Shaping a minibinder against ribonuclease VapC

The starting design is a helical minibinder of 67 residues that rests its first and third helices against the target, ribonuclease VapC from the Microgenomates group. The labels better and worse come from predicted interface scores, not measured affinities, and the structures are computed too.

Target sequence, possibly one domain of the protein: MFIPDTNILIYAFEGKEPFASLLVEWTKKKTLALSVIAVAEFMVGATDEEIERLGILVESVEVYKIDYEIGKLAAMYRREFLRKKKKAFLLDCMLAATAKVHNLTLVTVNKADFPMKDIKILEP

Starting binder: MKEKHRRILRRALRRLIEAAKKVGDEELVEEAEEALDEVDSKDSEEMAELVFQIDMGGARVAKEMQQ

Predicted structure:
């Protein structure tokens, strides 16, 4: 199962390749998952029309929420990276923790934002 | 819920068809018209796939308008 970061969602909704075609394929194969964090971050900048179309997508795919287990792991990622002077924002750590807990492949165009060694990452 | 989603998709497809006609992309017009005719028969997953296909069409038209 694949879980995209916010930028992948933005590019797909812009119709940008290969992101739009990948999300079509993952939707068709039922291998697309979303994080509520990435959905919220996307909606902040989205047009009303994009939000309406996103509503169609979220009815057919798994949307993962942030619970205490994921929040705790995200905090541990953030604390570790602060000690190592690595830039990993808390929202990115929450997305990575979601991928870890649910054994998902995180999809990003910027692997450097996710310095975790214990998650699977796809850079399209 | 499905009927609301079908209305959203029909509106988006009609806009895409209109835009494709303005740039003279006859192939995209034909594809979008076929998708519009089939909206009522699509299930939830097929409707979700169409979301991204519409976005791809919009990007194609935007590029054609700039050239």
């Amino acid at each position: 199962m694949f879980i995209p970061d916010t930028n992948i969602l933005i590019y797909a909704f812009e119709g940008k390749e290969p992101f739009a075609s990948l999300l079509v394929e993952w939707t068709k194969k039922k291998t697309l998952a979303l994080s509520v964090i990435a959905v919220a971050e996307f909606m902040v900048g989205a047009t009303d029309e994009e939000i309406e179309r996103l509503g169609i997508l979220v009815e057919s795919v798994e949307v993962y929420k942030i619970d205490y287990e994921i929040g705790k792991l995200a905090a541990m990622y953030r604390r570790e990276f602060l000690r190592k002077k690595k830039k990993a924002f808390l929202l990115d750590c929450m997305l990575a923790a979601t991928a870890k807990v649910h054994n998902l492949t995180l999809v990003t165009v910027n692997k450097a934002d996710f310095p975790m060694k214990d998650i699977k990452i796809l850079e399209p | 819920m499905k009927e609301k989603h079908r209305r959203i998709l029909r509106r988006a497809l009609r806009r895409l068809i209109e835009a494709a006609k303005k740039v003279g992309d006859e192939e995209l017009v034909e594809e979008a018209e076929e998708a519009l005719d089939e909206v009522d028969s699509k299930d939830s997953e097929e409707m979700a796939e169409l979301v991204f296909q519409i976005d791809m069409g919009g990007a194609r038209v935007a590029k054609e308008m700039q050239q």

On the binder's third helix, Phe52 nestles among the target's Ala12, Phe13, Leu23, Val24 and Leu57, with binder Ala48, Val51, Asp55 and Met56 around it. From the first helix, His5, Ile8 and Leu9 gather on target Ile56, while Arg15 forms a salt bridge with target Glu49. Each trial makes substitutions in the best design so far, called the template, and is compared with it.

What does Q53F do on the third helix? It ranks about level with the template, which stays. Binder Gln53 only grazes target Val24, and phenylalanine finds no lasting contact, so the position seems to contribute little.

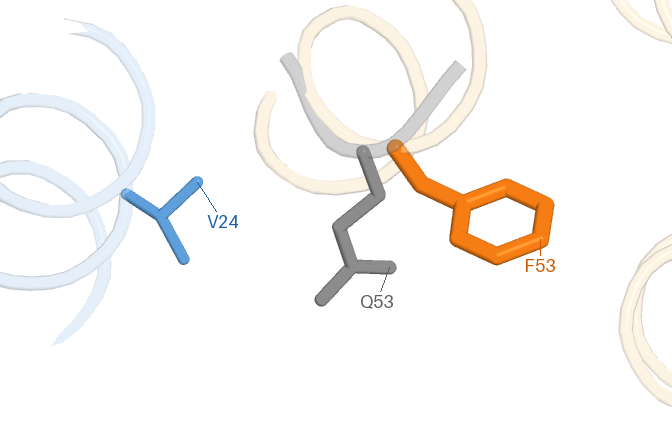
Q53F near target Val24, with the old side chain gray, the new one orange and target residues blue. Throughout, dashed lines are the polar contacts of just the one model drawn; the description keeps to bonds found in a majority of the models.

How does M56S fare? It ranks lower. Binder Met56 lies against target Ala20, and with serine the binder has no reliable placement. A short, polar side chain probably cannot replace methionine's nonpolar reach.

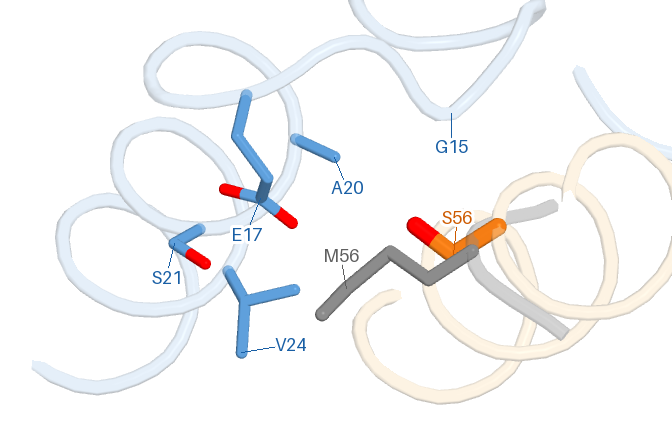
M56S with target Gly15, Glu17, Ala20, Ser21 and Val24.

What about A59T, a turn further along? This scores below the template. Binder Ala59 sits against Gly15 in a target loop, whereas the threonine variant cannot be placed with confidence. Threonine branches right beside the backbone, which may be awkward so near the loop.

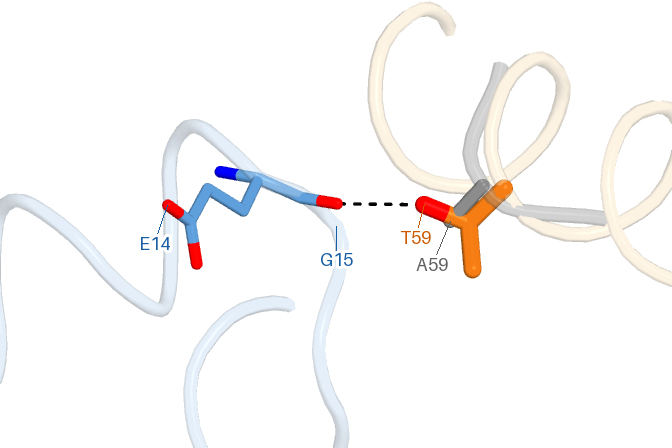
A59T with target Glu14 and Gly15.

What happens when E49M and A59M come together? The ranking is essentially unchanged, and neither is kept. Binder Met49 retains glutamate's contacts with target Thr27 and Lys28 and adds Val24, while Met59 extends from target Gly15 to Lys16. Binder Glu45 also meets target Thr27. Extra contacts need not mean a better design, although opposing effects could be hidden in the pair.

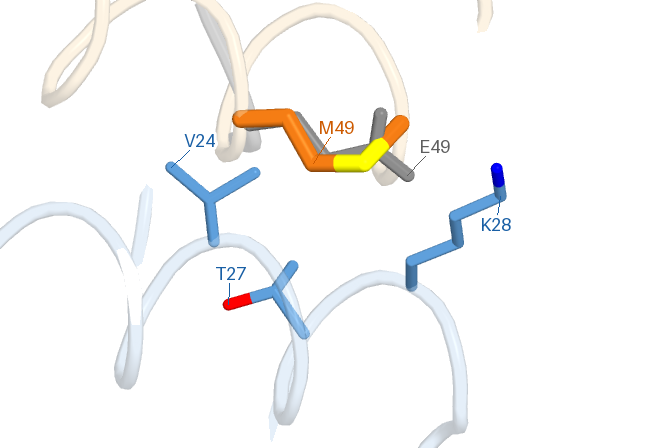
E49M with target Val24, Thr27 and Lys28.

How does A48N compare? It ranks lower. Binder Ala48 leans on target Leu57, and asparagine leaves the binding arrangement uncertain. A larger, polar amide is plausibly a poor neighbor for that leucine.

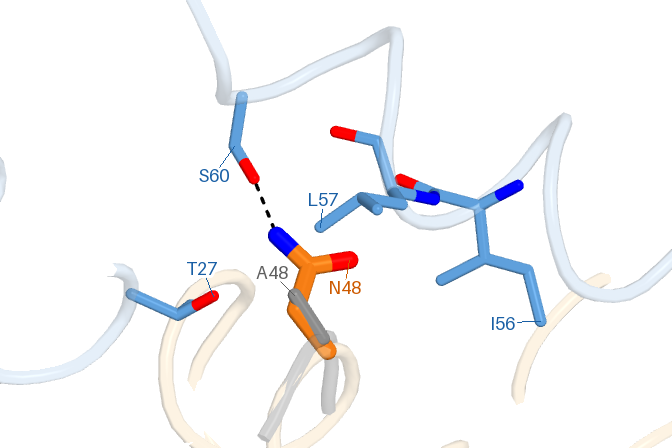
A48N with target Thr27, Ile56, Leu57 and Ser60.

And D55A, in the middle of the third helix? It is predicted to bind much more tightly and becomes the template. Binder Asp55 touches target Phe13 and forms a salt bridge with target Arg53. Alanine gives up the bridge but stays against Phe13, and the backbone of binder Val51 gains a hydrogen bond to Arg53. Burying a charge beside an aromatic ring may cost more than the bridge repays, and alanine also suits a helix better.

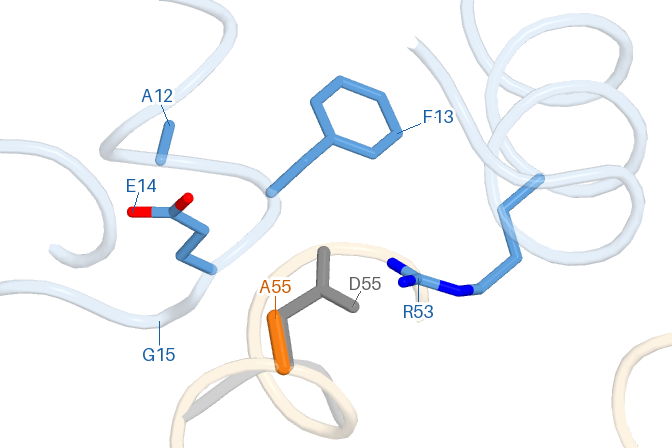
D55A with target Ala12, Phe13, Glu14, Gly15 and Arg53.

What comes of pairing L9Y with A59V? The pair scores far below the new template. Binder Leu9 rests on target Ile56 and Ala59 on target Gly15, but the variant has no dependable position on the target. Both side chains grow, and this trial cannot divide the loss between them.

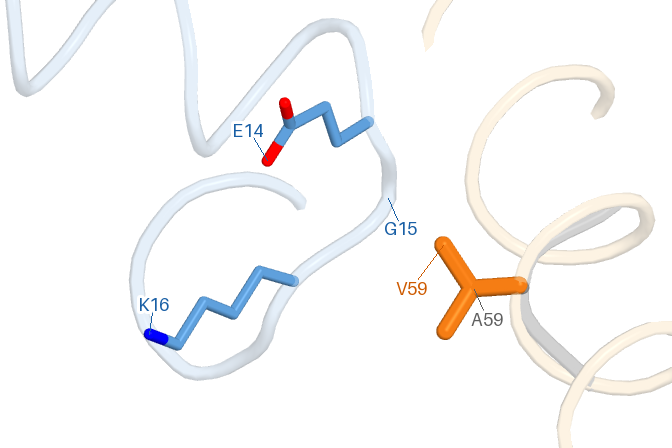
A59V, laid onto the earlier design's pose, with target Glu14, Gly15 and Lys16.

How do E49P and A55K do together? They rank far lower. In the template, binder Glu49 lies along target Thr27 and Lys28, and Ala55 against target Phe13. The variant's placement is unresolved. Proline could disrupt the helix, and lysine brings bulk and positive charge near target Arg53, so either or both may be responsible.

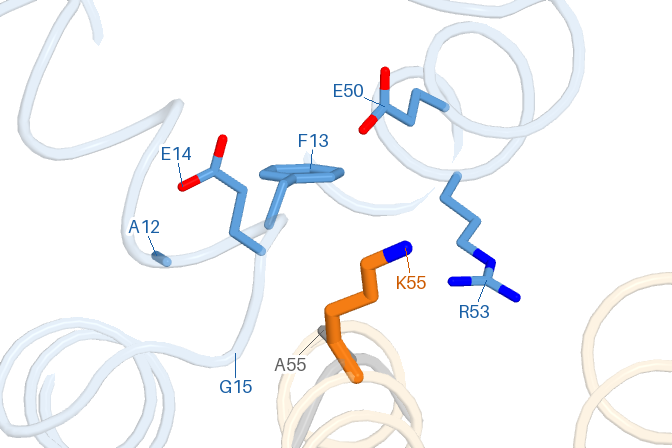
A55K with target Phe13, Glu50, Arg53 and nearby residues.

What does L9F do alone? Predicted binding is much weaker. Binder Leu9 fits against target Ile56, while phenylalanine yields no trustworthy arrangement. As with the earlier tyrosine, a rigid ring may not fit the space that leucine fills.

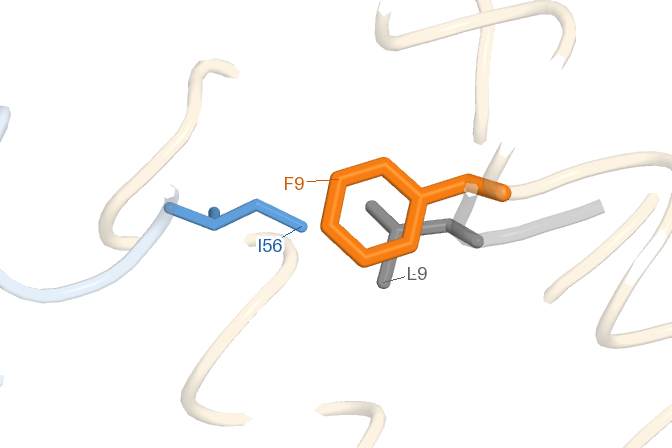
L9F, laid onto the earlier design's pose, with target Ile56.

And A59V by itself? It ranks far below the template. Valine still touches target Gly15, but binder Ala55 loses target Phe13, even as binder Glu49 gains target Val24 and Met56 gains Gly15. This suggests the helix shifts. Valine and threonine both branch near the backbone, while the methionine tolerated in a pair does not, so shape may matter more than size here.

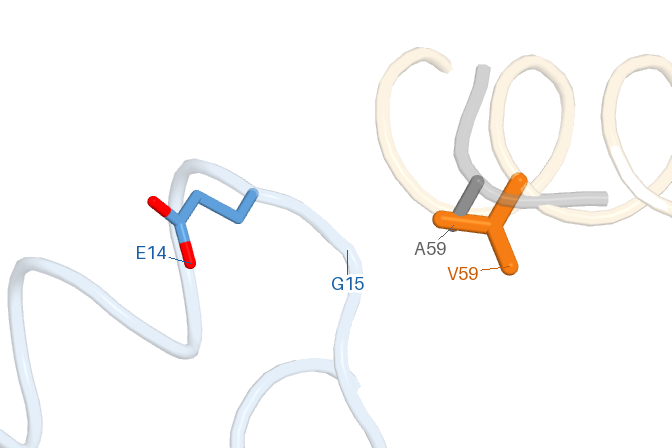
A59V with target Glu14 and Gly15.

Where does M56Y land? It scores far below the template. Binder Tyr56 lies against target Glu17 instead of Ala20, where methionine rests. Taken with the serine result, this suggests that the site prefers a flexible, nonpolar chain.

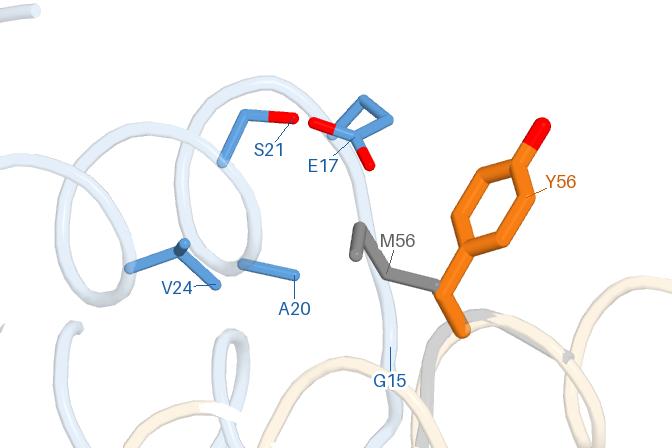
M56Y with target Gly15, Glu17, Ala20, Ser21 and Val24.

What is the effect of H5S with S44A? The pair ranks higher, and both are carried forward. Binder Ser5 keeps histidine's contact with target Ile56 but drops the one with Glu59. Binder Ala44 only brushes target Ser60, as serine does, and binder Glu49 picks up target Val24. These small shifts do not clearly explain the gain, and neither substitution can be credited alone.

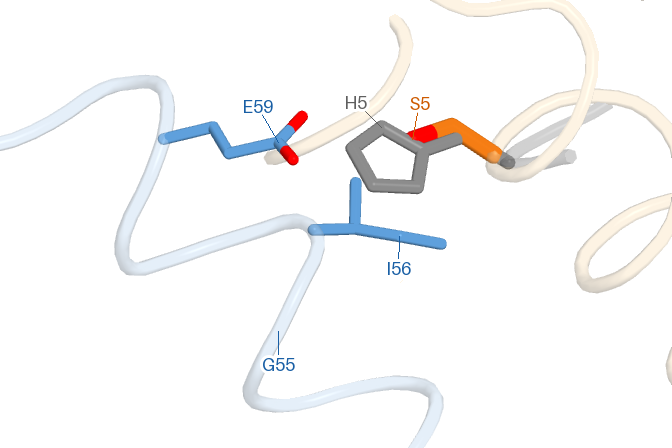
H5S with target Gly55, Ile56 and Glu59.

How does E45T turn out? It scores above the template and replaces it. Binder Glu45 lies against target Lys30 and forms a salt bridge with it. Threonine hydrogen bonds to that lysine instead and settles against target Thr27. A compact polar group may fit this edge better than a long, charged one.

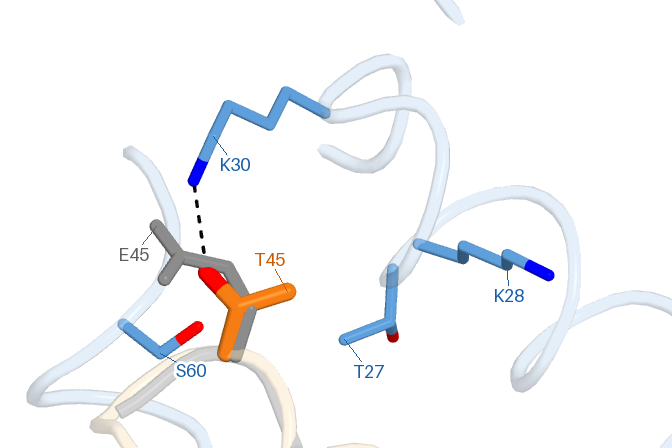
E45T with target Thr27, Lys28, Lys30 and Ser60.

What does A12Q bring to the first helix? It is predicted to bind more tightly and becomes the template. Binder Ala12 scarcely reaches target Glu49. Glutamine lies along target Glu49 and Arg53, hydrogen bonding to the backbone of Glu49 and to Glu52 and Arg53. Binder Arg15 regains its salt bridge with target Glu49, and binder Ile54 meets Arg53. An amide both donates and accepts hydrogen bonds, which probably suits this patch of mixed charge.

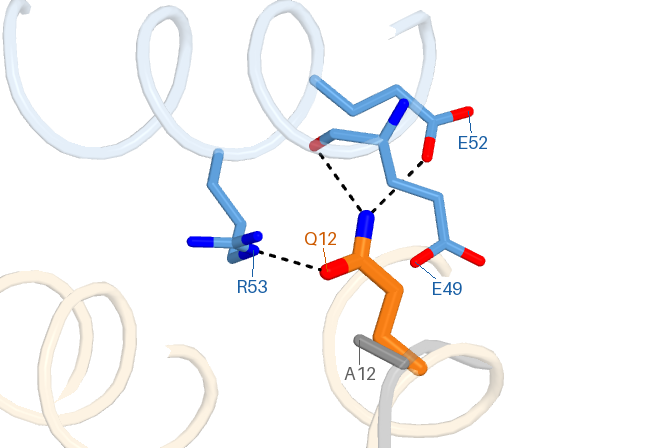
A12Q with target Glu49, Glu52 and Arg53.

How do S5L and A48F fare as a pair? They rank far lower. Binder Leu5 touches target Ile56 as serine does, and Phe48 adds target Thr27 to alanine's contact with Leu57. However, binder Thr45 loses Thr27, and binder Glu49 loses both Val24 and Thr27. The ring may crowd out its neighbors, though leucine's share cannot be separated.

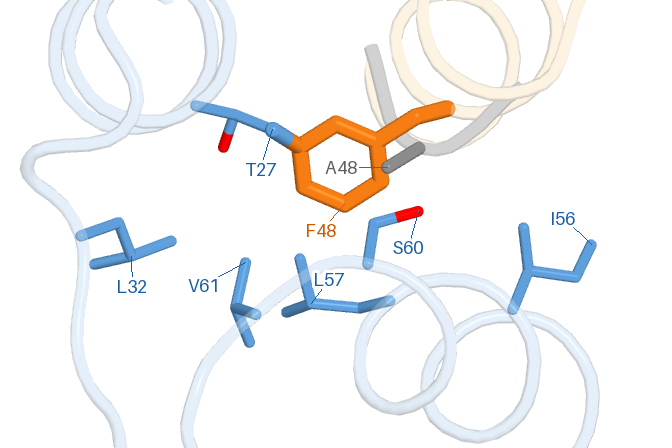
A48F with target Thr27, Leu32, Ile56, Leu57, Ser60 and Val61.

What about Q12Y? It scores below the template. Binder Tyr12 still lies along target Glu49 and Arg53 and hydrogen bonds to Glu52, but glutamine's bonds to Arg53 and the Glu49 backbone are gone. Binder Ile54 also loses Arg53. Covering the patch appears to be worth less than satisfying its polar groups.

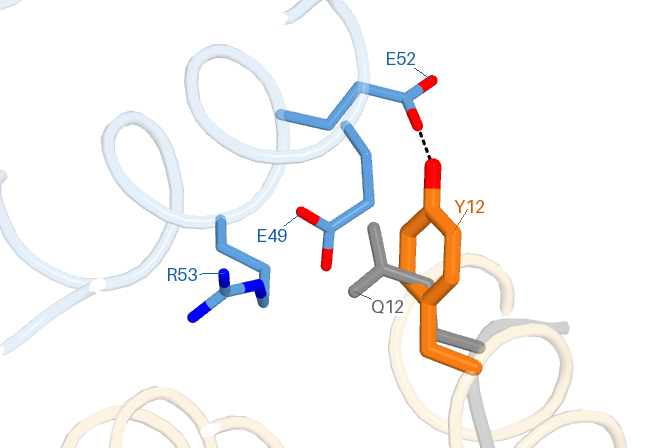
Q12Y with target Glu49, Glu52 and Arg53.

What follows from E49D? Predicted binding is weaker. Binder Glu49 spans target Val24, Thr27 and Lys28, whereas aspartate touches only Lys28, and binder Thr45 loses Thr27 as well. The charge is the same, which points to the value of glutamate's longer carbon stem.

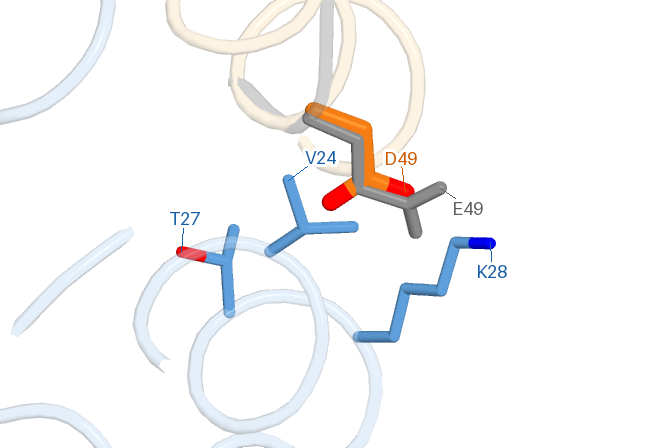
E49D with target Val24, Thr27 and Lys28.

How does V51W compare? It ranks far below the template. Binder Val51 is tucked among target Phe13, Arg53 and Ile56, its backbone hydrogen bonded to Arg53. With tryptophan no convincing complex emerges, probably because the ring system is too large for this enclosed spot.

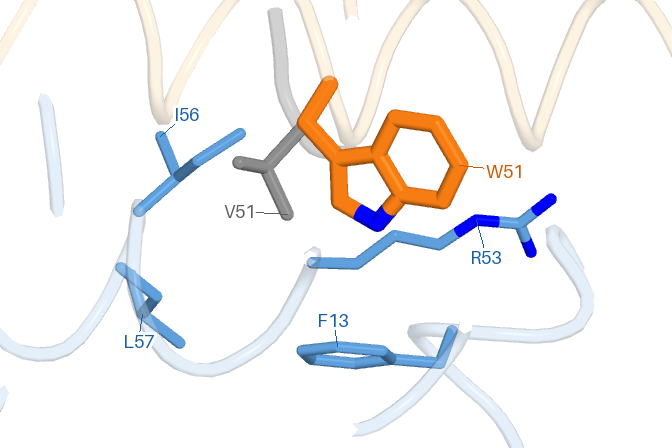
V51W with target Phe13, Arg53, Ile56 and Leu57.

What do E49V and E64K do together? They score on a par with the template, which stays. Binder Val49 keeps target Thr27 and Lys28 but loses Val24, and binder position 64 has no persistent contact with either side chain. As with the earlier methionine, this suggests position 49 can do without a negative charge if it still covers Thr27.

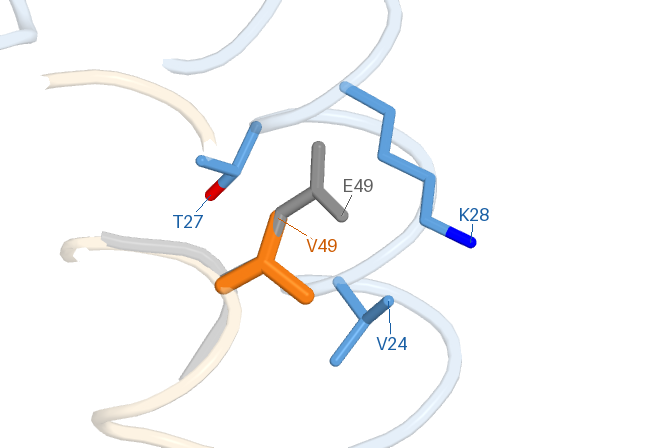
E49V with target Val24, Thr27 and Lys28.

The best design overall is the template that emerges from the A12Q trial, carrying H5S, A12Q, S44A, E45T and D55A. It ranks far above the starting design, and its interface is predicted with confidence.

Final binder: MKEKSRRILRRQLRRLIEAAKKVGDEELVEEAEEALDEVDSKDATEMAELVFQIAMGGARVAKEMQQ

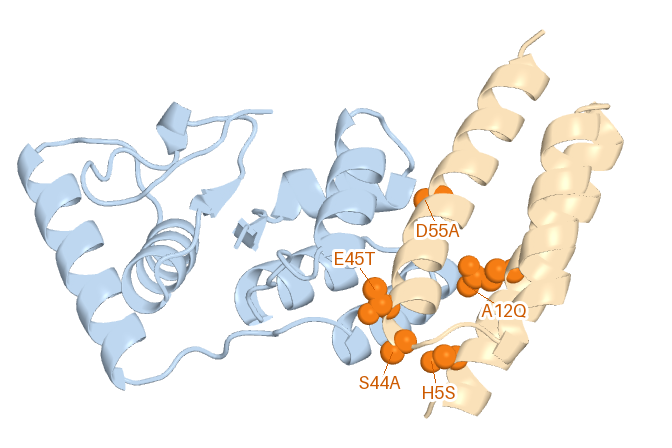
The whole final complex, with the target pale blue, the binder pale orange and side chains that differ from the start as orange spheres.

So what does this target want from a binder? The predictions favor a closely fitted, nonpolar face on the third helix. Binder Phe52, never varied here, fills the center. Around it they favor alanine at 48 against target Leu57, valine at 51 and alanine at 55 against target Phe13, methionine at 56 against target Ala20, and alanine at 59 beside target Gly15. On the first helix, Ile8 and Leu9 cover target Ile56.

At the edges, the predictions favor glutamine at binder position 12 for hydrogen bonds to target Glu49, Glu52 and Arg53, with binder Arg11 and Arg15 pairing with those glutamates. They also favor threonine at 45 and a side chain at 49 that covers target Thr27 and Lys28, with Ser5 and Ala44 supported only as a pair.

They disfavor aromatic rings at binder positions 9, 12, 51 and 56, serine at 56, asparagine at 48, aspartate at 49 or 55, and valine or threonine at 59. Fit appears to count for more than bulk, and even a salt bridge can be worth giving up.